Scientist: The binder covers a surface of the bacterial small ribosomal subunit protein uS9 made mostly of helices and loops, with both nonpolar and positively charged side chains.

The target sequence is: MSTTAIEYYGTGKRKTAVARVHLRPGTGEMTLNEKTLDEFFGGHEALKMLVKQPFSVTETNEKFDILATLHGGGVAAQAGALRHGISRALCVFNLELRGKLKKAGFLTRDARAKERKKYGQKGARRRFQETRGRKAPGPPQGPRG

The starting minibinder, 63 residues long, is: GDEESEEDEEEILRLLELIKKLWPNNEGFKPKSFKGFTVSEVREFYEILKDEKEEREAEEEEQ

Computed backbone of the complex, before any changes:
């Protein structure tokens, strides 16, 4: 077994959390900070679902082994960073997957999002209050704690 | 008690309702999948979905 291993690398970020992701062709095994998916996330079932989403939308479930290091942030932010890193590593594997990952919202736009930079100051003038909240009788007049 | 506050439980419930709106049932949303989460973990999950939706909307607006 003297073949060179093929590996696709991606870095993901979520707030202060960083994930460095290495994908290798394999059977879907995940090693996260030297722990399994279940050991790393414990009973956080929603986080386990979240990190597997890139494989579902690209139809690559169980085709890769994942080795990642995660640090920073809390466990939920690390899961977001991991999803982002897996998505970027999948783009290295096959650039045609990028469209599916972008359409799912798993890739942040890169630094070339110039329109957003210039126009992102349109304003925090979103009036959340388009619907009138007066359907019910007035609120209870008791003191609010 | 003091190990959890009523504000935390109300906030978790509020966040789960927001998550439900962002993640329809056919996308694998299951309220029980958040069993055992702290309020900060549920909040972060909601923010991930919110940012995900904003990325999708930004992509659509550029077309």
């Amino acid at each position: 077994m003297s073949t060179t291993a093929i590996e696709y690398y991606g870095t993901g970020k979520r707030k202060t959390a960083v994930a460095r992701v290495h994908l290798r062709p394999g059977t879907g095994e995940m090693t996260l900070n030297e722990k399994t998916l279940d050991e790393f996330f414990g009973g956080h079932e929603a986080l386990k679902m979240l990190v597997k989403q890139p494989f579902s939308v690209t139809e690559t479930n169980e085709k890769f082994d994942i080795l990642a290091t995660l640090h920073g942030g809390g466990v939920a932010a690390q899961a977001g960073a991991l999803r982002h890193g897996i998505s970027r590593a999948l783009c290295v594997f096959n650039l045609e997957l990028r469209g599916k990952l972008k359409k799912a919202g798993f890739l942040t736009r890169d630094a070339r999002a110039k329109e957003r930079k210039k126009y992102g100051q349109k304003g925090a003038r979103r009036r959340f209050q388009e619907t009138r909240g007066r359907k019910a009788p007035g609120p209870p007049q008791g003191p609010r704690g | 008690g003091d190990e959890e506050s009523e504000e935390d439980e109300e906030e978790i419930l509020r966040l789960l309702e927001l998550i439900k709106k962002l993640w329809p049932n056919n996308e694998g949303f299951k309220p029980k999948s958040f069993k055992g989460f702290t309020v900060s973990e549920v909040r972060e999950f909601y923010e991930i979905l919110k940012d995900e939706k904003e990325e999708r909307e930004a992509e659509e607006e550029e077309q």

How do they meet?

Colleague: A binder loop lies against target H44, A46 and L47, while the binder's second helix runs past target L50, R14 and K15 toward R83 and the stretch from K102 to R109. All the structures and binding outcomes here are predictions, with no affinity measurements behind them.

Scientist: What happens with E41D+R43E in the binder?

Colleague: Binder E41 hydrogen-bonds to target H44 and rests against H44 and V75, while binder R43 has no lasting contact. The design ranks worse than the start, which we keep. D41 only grazes target G74, V75 and A76, and the binder loop loses packing against target A46. Aspartate may be too short, though either mutation could be responsible.

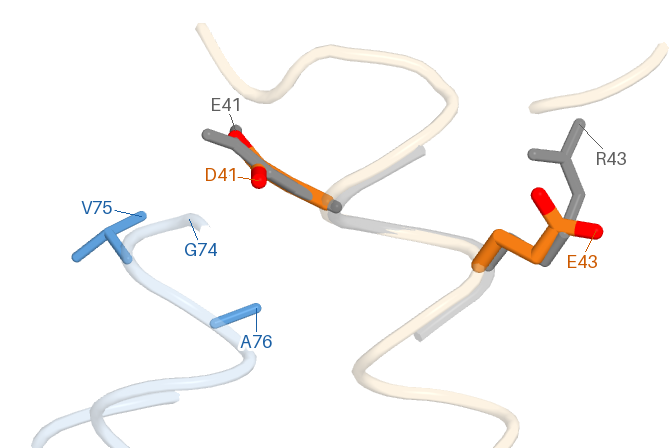
E41D+R43E near target G74, V75 and A76, with old side chains gray, new ones orange and target residues blue. These views use one predicted model apiece and draw its polar contacts as dashes; the description keeps to bonds found in a majority of the models.

Scientist: And E61A?

Colleague: E61, near the end of the second helix, makes no steady contact. The mutant is a better predicted binder and becomes the best design so far. A61 makes none either, and binder E47 loses its salt bridge to target R14, so the contacts don't explain the gain.

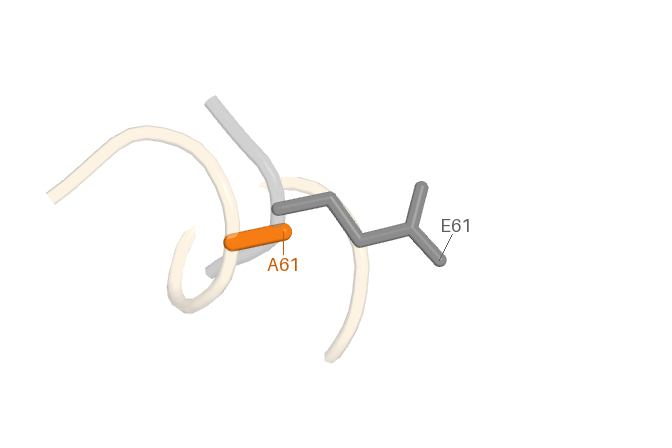
E61A, with no target residue close enough to draw.

Scientist: Keeping that, what about E52A?

Colleague: Binder E52, on the same helix, forms a salt bridge with target R83. The mutation is predicted to be strongly deleterious and is dropped. No reliable pose emerges, so I can only infer that this version of the binder depends on that charge pair.

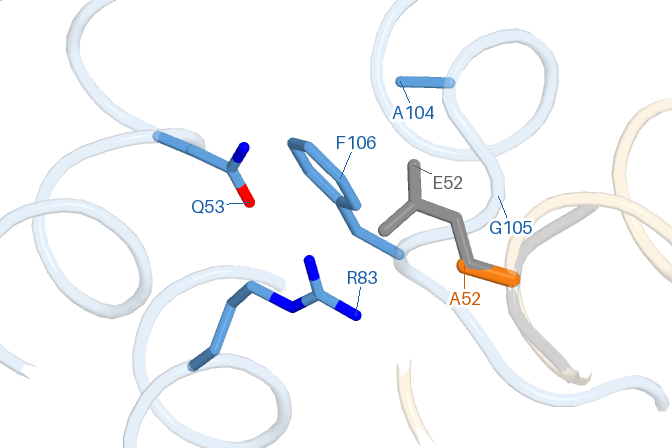
E52A laid onto the earlier pose, near target R83, G105 and F106.

Scientist: How does F45I+E47Y fare?

Colleague: Binder F45 sits against target A46, L47 and L50, and binder E47 pairs with target K15. This design ranks far worse, and its placement is uncertain. Losing the ring's fit on a nonpolar patch or losing the charge pair could each matter, and I can't separate them.

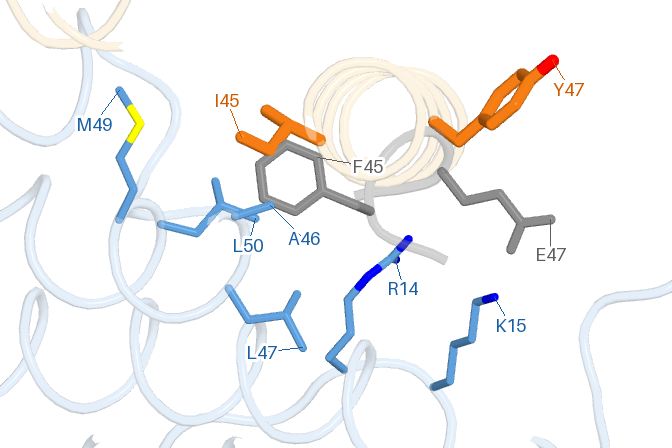
F45I+E47Y with target R14, K15, A46, L47 and L50.

Scientist: What if F45Q alone replaces the ring on that patch?

Colleague: The modelled interface deteriorates sharply. The binder shifts, bringing Q45 against target A76 and binder W23 and P24 against target L50, while binder E44 loses its salt bridges to target R14 and K15. A polar amide probably can't replace phenylalanine in holding the helix on this greasy surface.

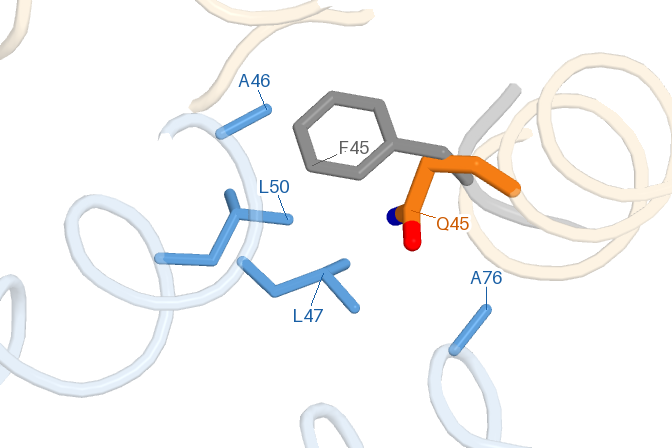
F45Q with target A46, L47, L50 and A76.

Scientist: What does F37Y+A58Y do?

Colleague: F37, in the binder loop, nestles against target H44 and L47, while A58, on the helix, has no regular partner. The pair is predicted to destabilize the complex greatly, leaving no trustworthy pose. The added hydroxyl at position 37 may fit badly, but the bulk at 58 could also contribute.

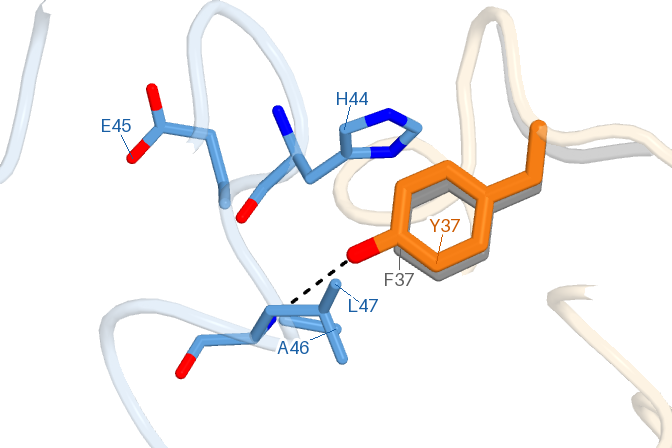
F37Y with target H44, E45, A46 and L47.

Scientist: And E44H+F45H?

Colleague: Binder E44 bridges to target R14 and K15 and touches A76 and A77, while binder F45 covers the nonpolar patch. This is a much poorer predicted binder, with no dependable placement. Histidine lacks glutamate's negative charge and is more polar than phenylalanine, so both interactions may suffer.

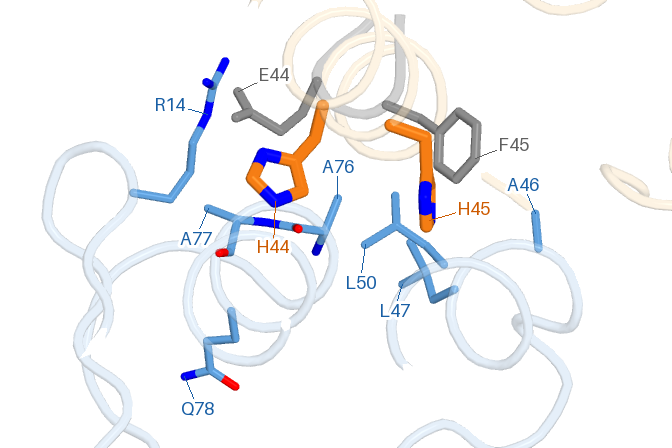
E44H+F45H laid onto the earlier pose, near target R14, L47, L50 and A76.

Scientist: What about E47R, at the binder glutamate that pairs with target K15?

Colleague: It ranks worse, so the best design so far still carries only E61A. R47 puts a positive charge near target K15, and binder E44 loses its contact with target A77. Repulsion in place of attraction is the likely cause.

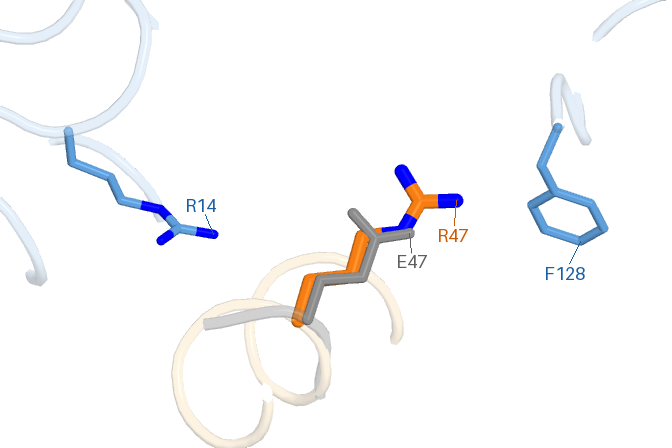
E47R with target R14 and F128.

Scientist: How about F37L, where the binder loop meets target H44 and L47?

Colleague: That is predicted to be highly deleterious. Leucine still touches both, but binder E41 loses its hydrogen bond and packing with target H44. New contacts from binder W23 to target Q53 and from binder E47 to target R14 don't compensate. The phenyl ring may help organize the neighboring interactions.

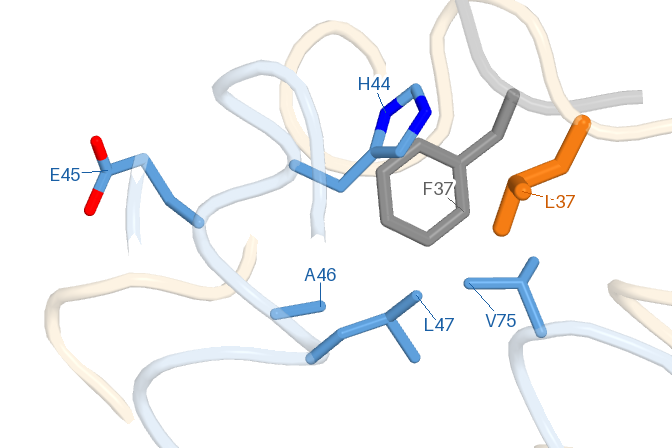
F37L with target H44, A46, L47 and V75.

Scientist: What happens with E55N?

Colleague: Binder E55, late in the second helix, leans on target T108. The mutation is predicted to be neutral and isn't kept. N55 instead touches target G105 and hydrogen-bonds to its backbone, perhaps an even trade.

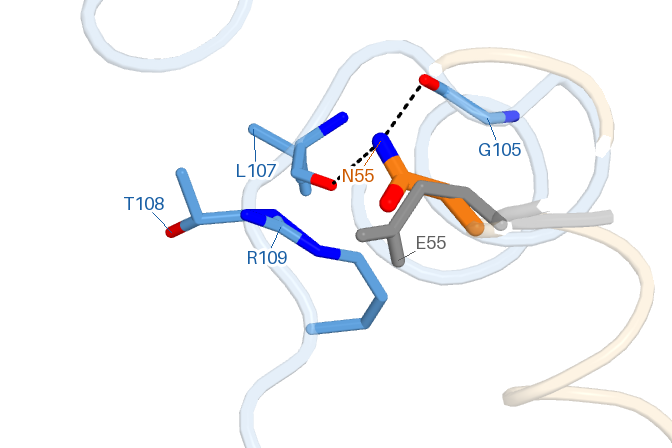
E55N with target G105, L107, T108 and R109.

Scientist: And E41G, at the binder's contact with target H44 and V75?

Colleague: The design ranks far worse. Glycine merely brushes target A76, and binder E44 loses its salt bridge to target R14. As with aspartate, the residue seems unable to reach target H44, and glycine may also loosen the helix.

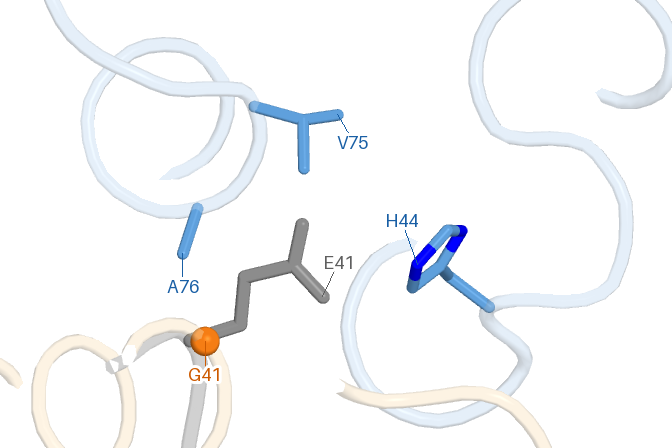
E41G with target H44, V75 and A76.

Scientist: What does S33Y do?

Colleague: S33, in the binder loop, touches target A46, and their backbones share a hydrogen bond. The modelled interface improves, and S33Y joins E61A in the best design so far. Y33 keeps that bond and spreads across target E45, A46 and M49. The larger side chain probably buries more surface without disturbing the backbone.

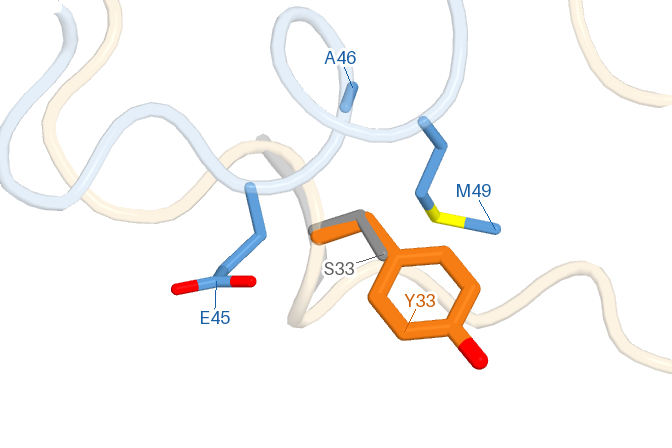
S33Y with target E45, A46 and M49.

Scientist: From there, how does P24R+V42A fare?

Colleague: Binder P24, in a loop, grazes target Q53, and binder V42, on the second helix, has no persistent contact. This design ranks better, so both mutations are carried forward. Neither new residue steadily touches the target, so the contacts offer no explanation, and neither can be credited alone.

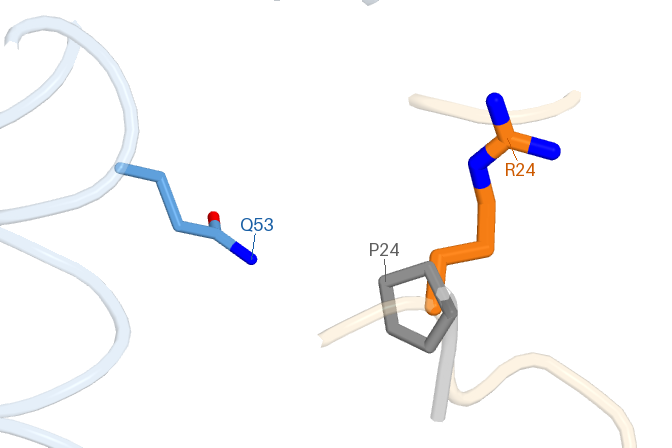
P24R with target Q53.

Scientist: And P31A+K35R?

Colleague: Both are binder loop positions. P31 has no stable partner, and K35 just brushes target G43. The ranking is about the same, and the pair is set aside. A31 still lacks a partner and R35 has the same glancing contact, which suggests these side chains add little to the interface.

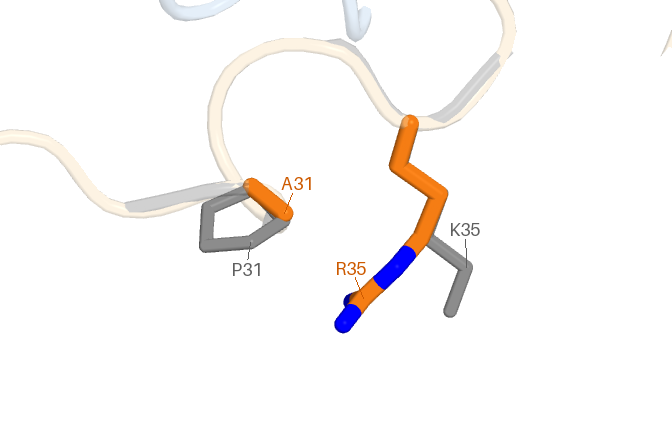
P31A+K35R, with no target residue near enough to show.

Scientist: What about E55L?

Colleague: Binder E55 now rests on target G105 and T108. The mutant is a comparable predicted binder, so glutamate stays. Leucine keeps both contacts and also reaches target R109. With asparagine neutral too, this position seems tolerant of quite different chemistry.

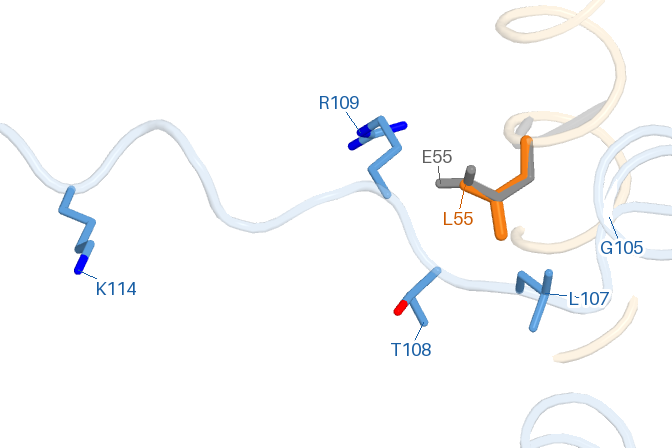
E55L with target G105, T108, R109 and K114.

Scientist: What does E52A do in the present background?

Colleague: Here binder E52 pairs with target R83 and also lies against G105 and F106. This time the mutation is predicted to be neutral, and it isn't adopted. A52 retains only the contact with target G105. Since the same mutation was so costly earlier, S33Y, P24R and V42A may together make the binder less reliant on that salt bridge.

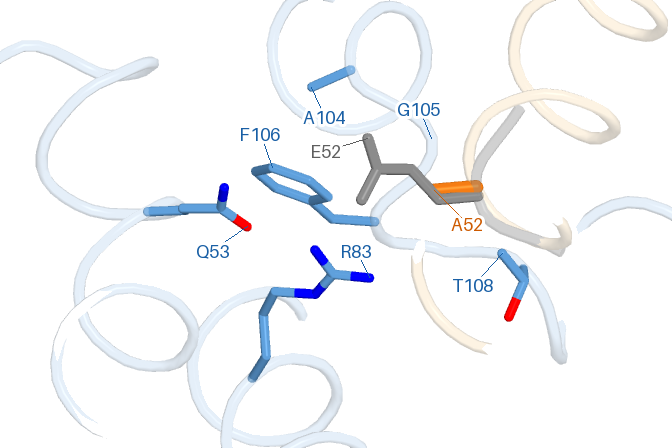
E52A with target R83, G105, F106 and T108.

Scientist: And T38N?

Colleague: T38 is in the binder loop, without a consistent target contact. The modelled interface is essentially unchanged, and threonine stays. N38 finds no partner either, which probably explains the indifference.

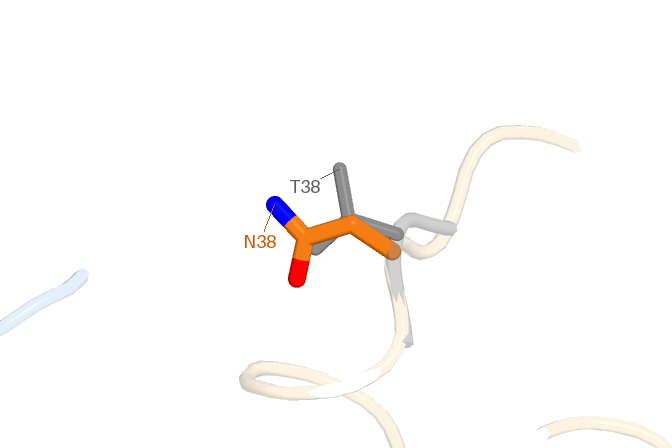
T38N, with no target residue within drawing distance.

Scientist: How does F37Q fare?

Colleague: Binder F37 now lies against target H44, A46 and L47. The mutation is predicted to destabilize the complex severely and is dropped. The pose is too uncertain to read contacts from, but glutamine presumably can't supply the flat, nonpolar face this site seems to prefer.

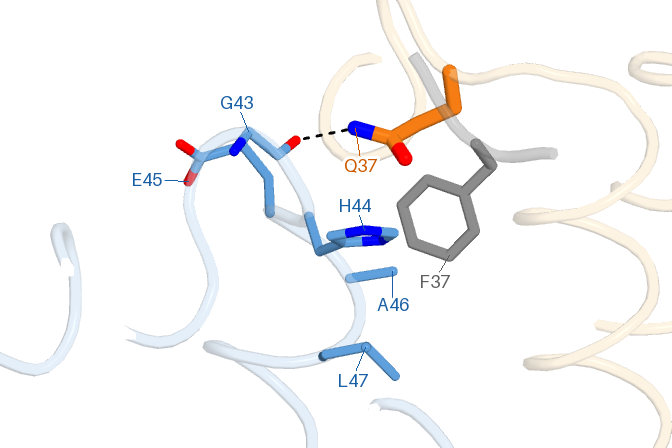
F37Q with target G43, H44, A46 and L47.

Scientist: Which design is best overall?

Colleague: The one carrying P24R+S33Y+V42A+E61A. It is a far better predicted binder than the start, and its interface is modelled with confidence.

Its sequence is: GDEESEEDEEEILRLLELIKKLWRNNEGFKPKYFKGFTVSEAREFYEILKDEKEEREAEEAEQ

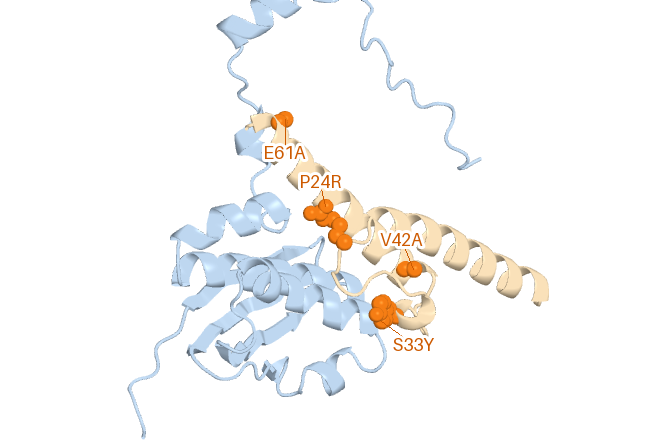
The whole final complex, with the target pale blue, the binder pale orange and side chains that differ from the start as orange spheres.

Scientist: So what does this target want from a binder?

Colleague: The predictions favor phenylalanine at binder positions 37 and 45, covering target H44, A46, L47 and L50, with tyrosine at binder position 33 extending that cover to target E45 and M49. They also favor glutamate at binder position 41 to reach target H44, and acidic side chains at 44 and 47 facing target R14 and K15, though binder E44 is never changed alone.

Binder E52, opposite target R83, matters in one background and is dispensable in another, while positions 31, 35, 38 and 55 tolerate the substitutions tried. The gains from P24R+V42A and E61A come without new contacts at those positions, so they suggest no clear rule.

The predictions argue against smaller or more polar replacements for the two phenylalanines, a shortened side chain at binder position 41, and a positive charge beside target K15.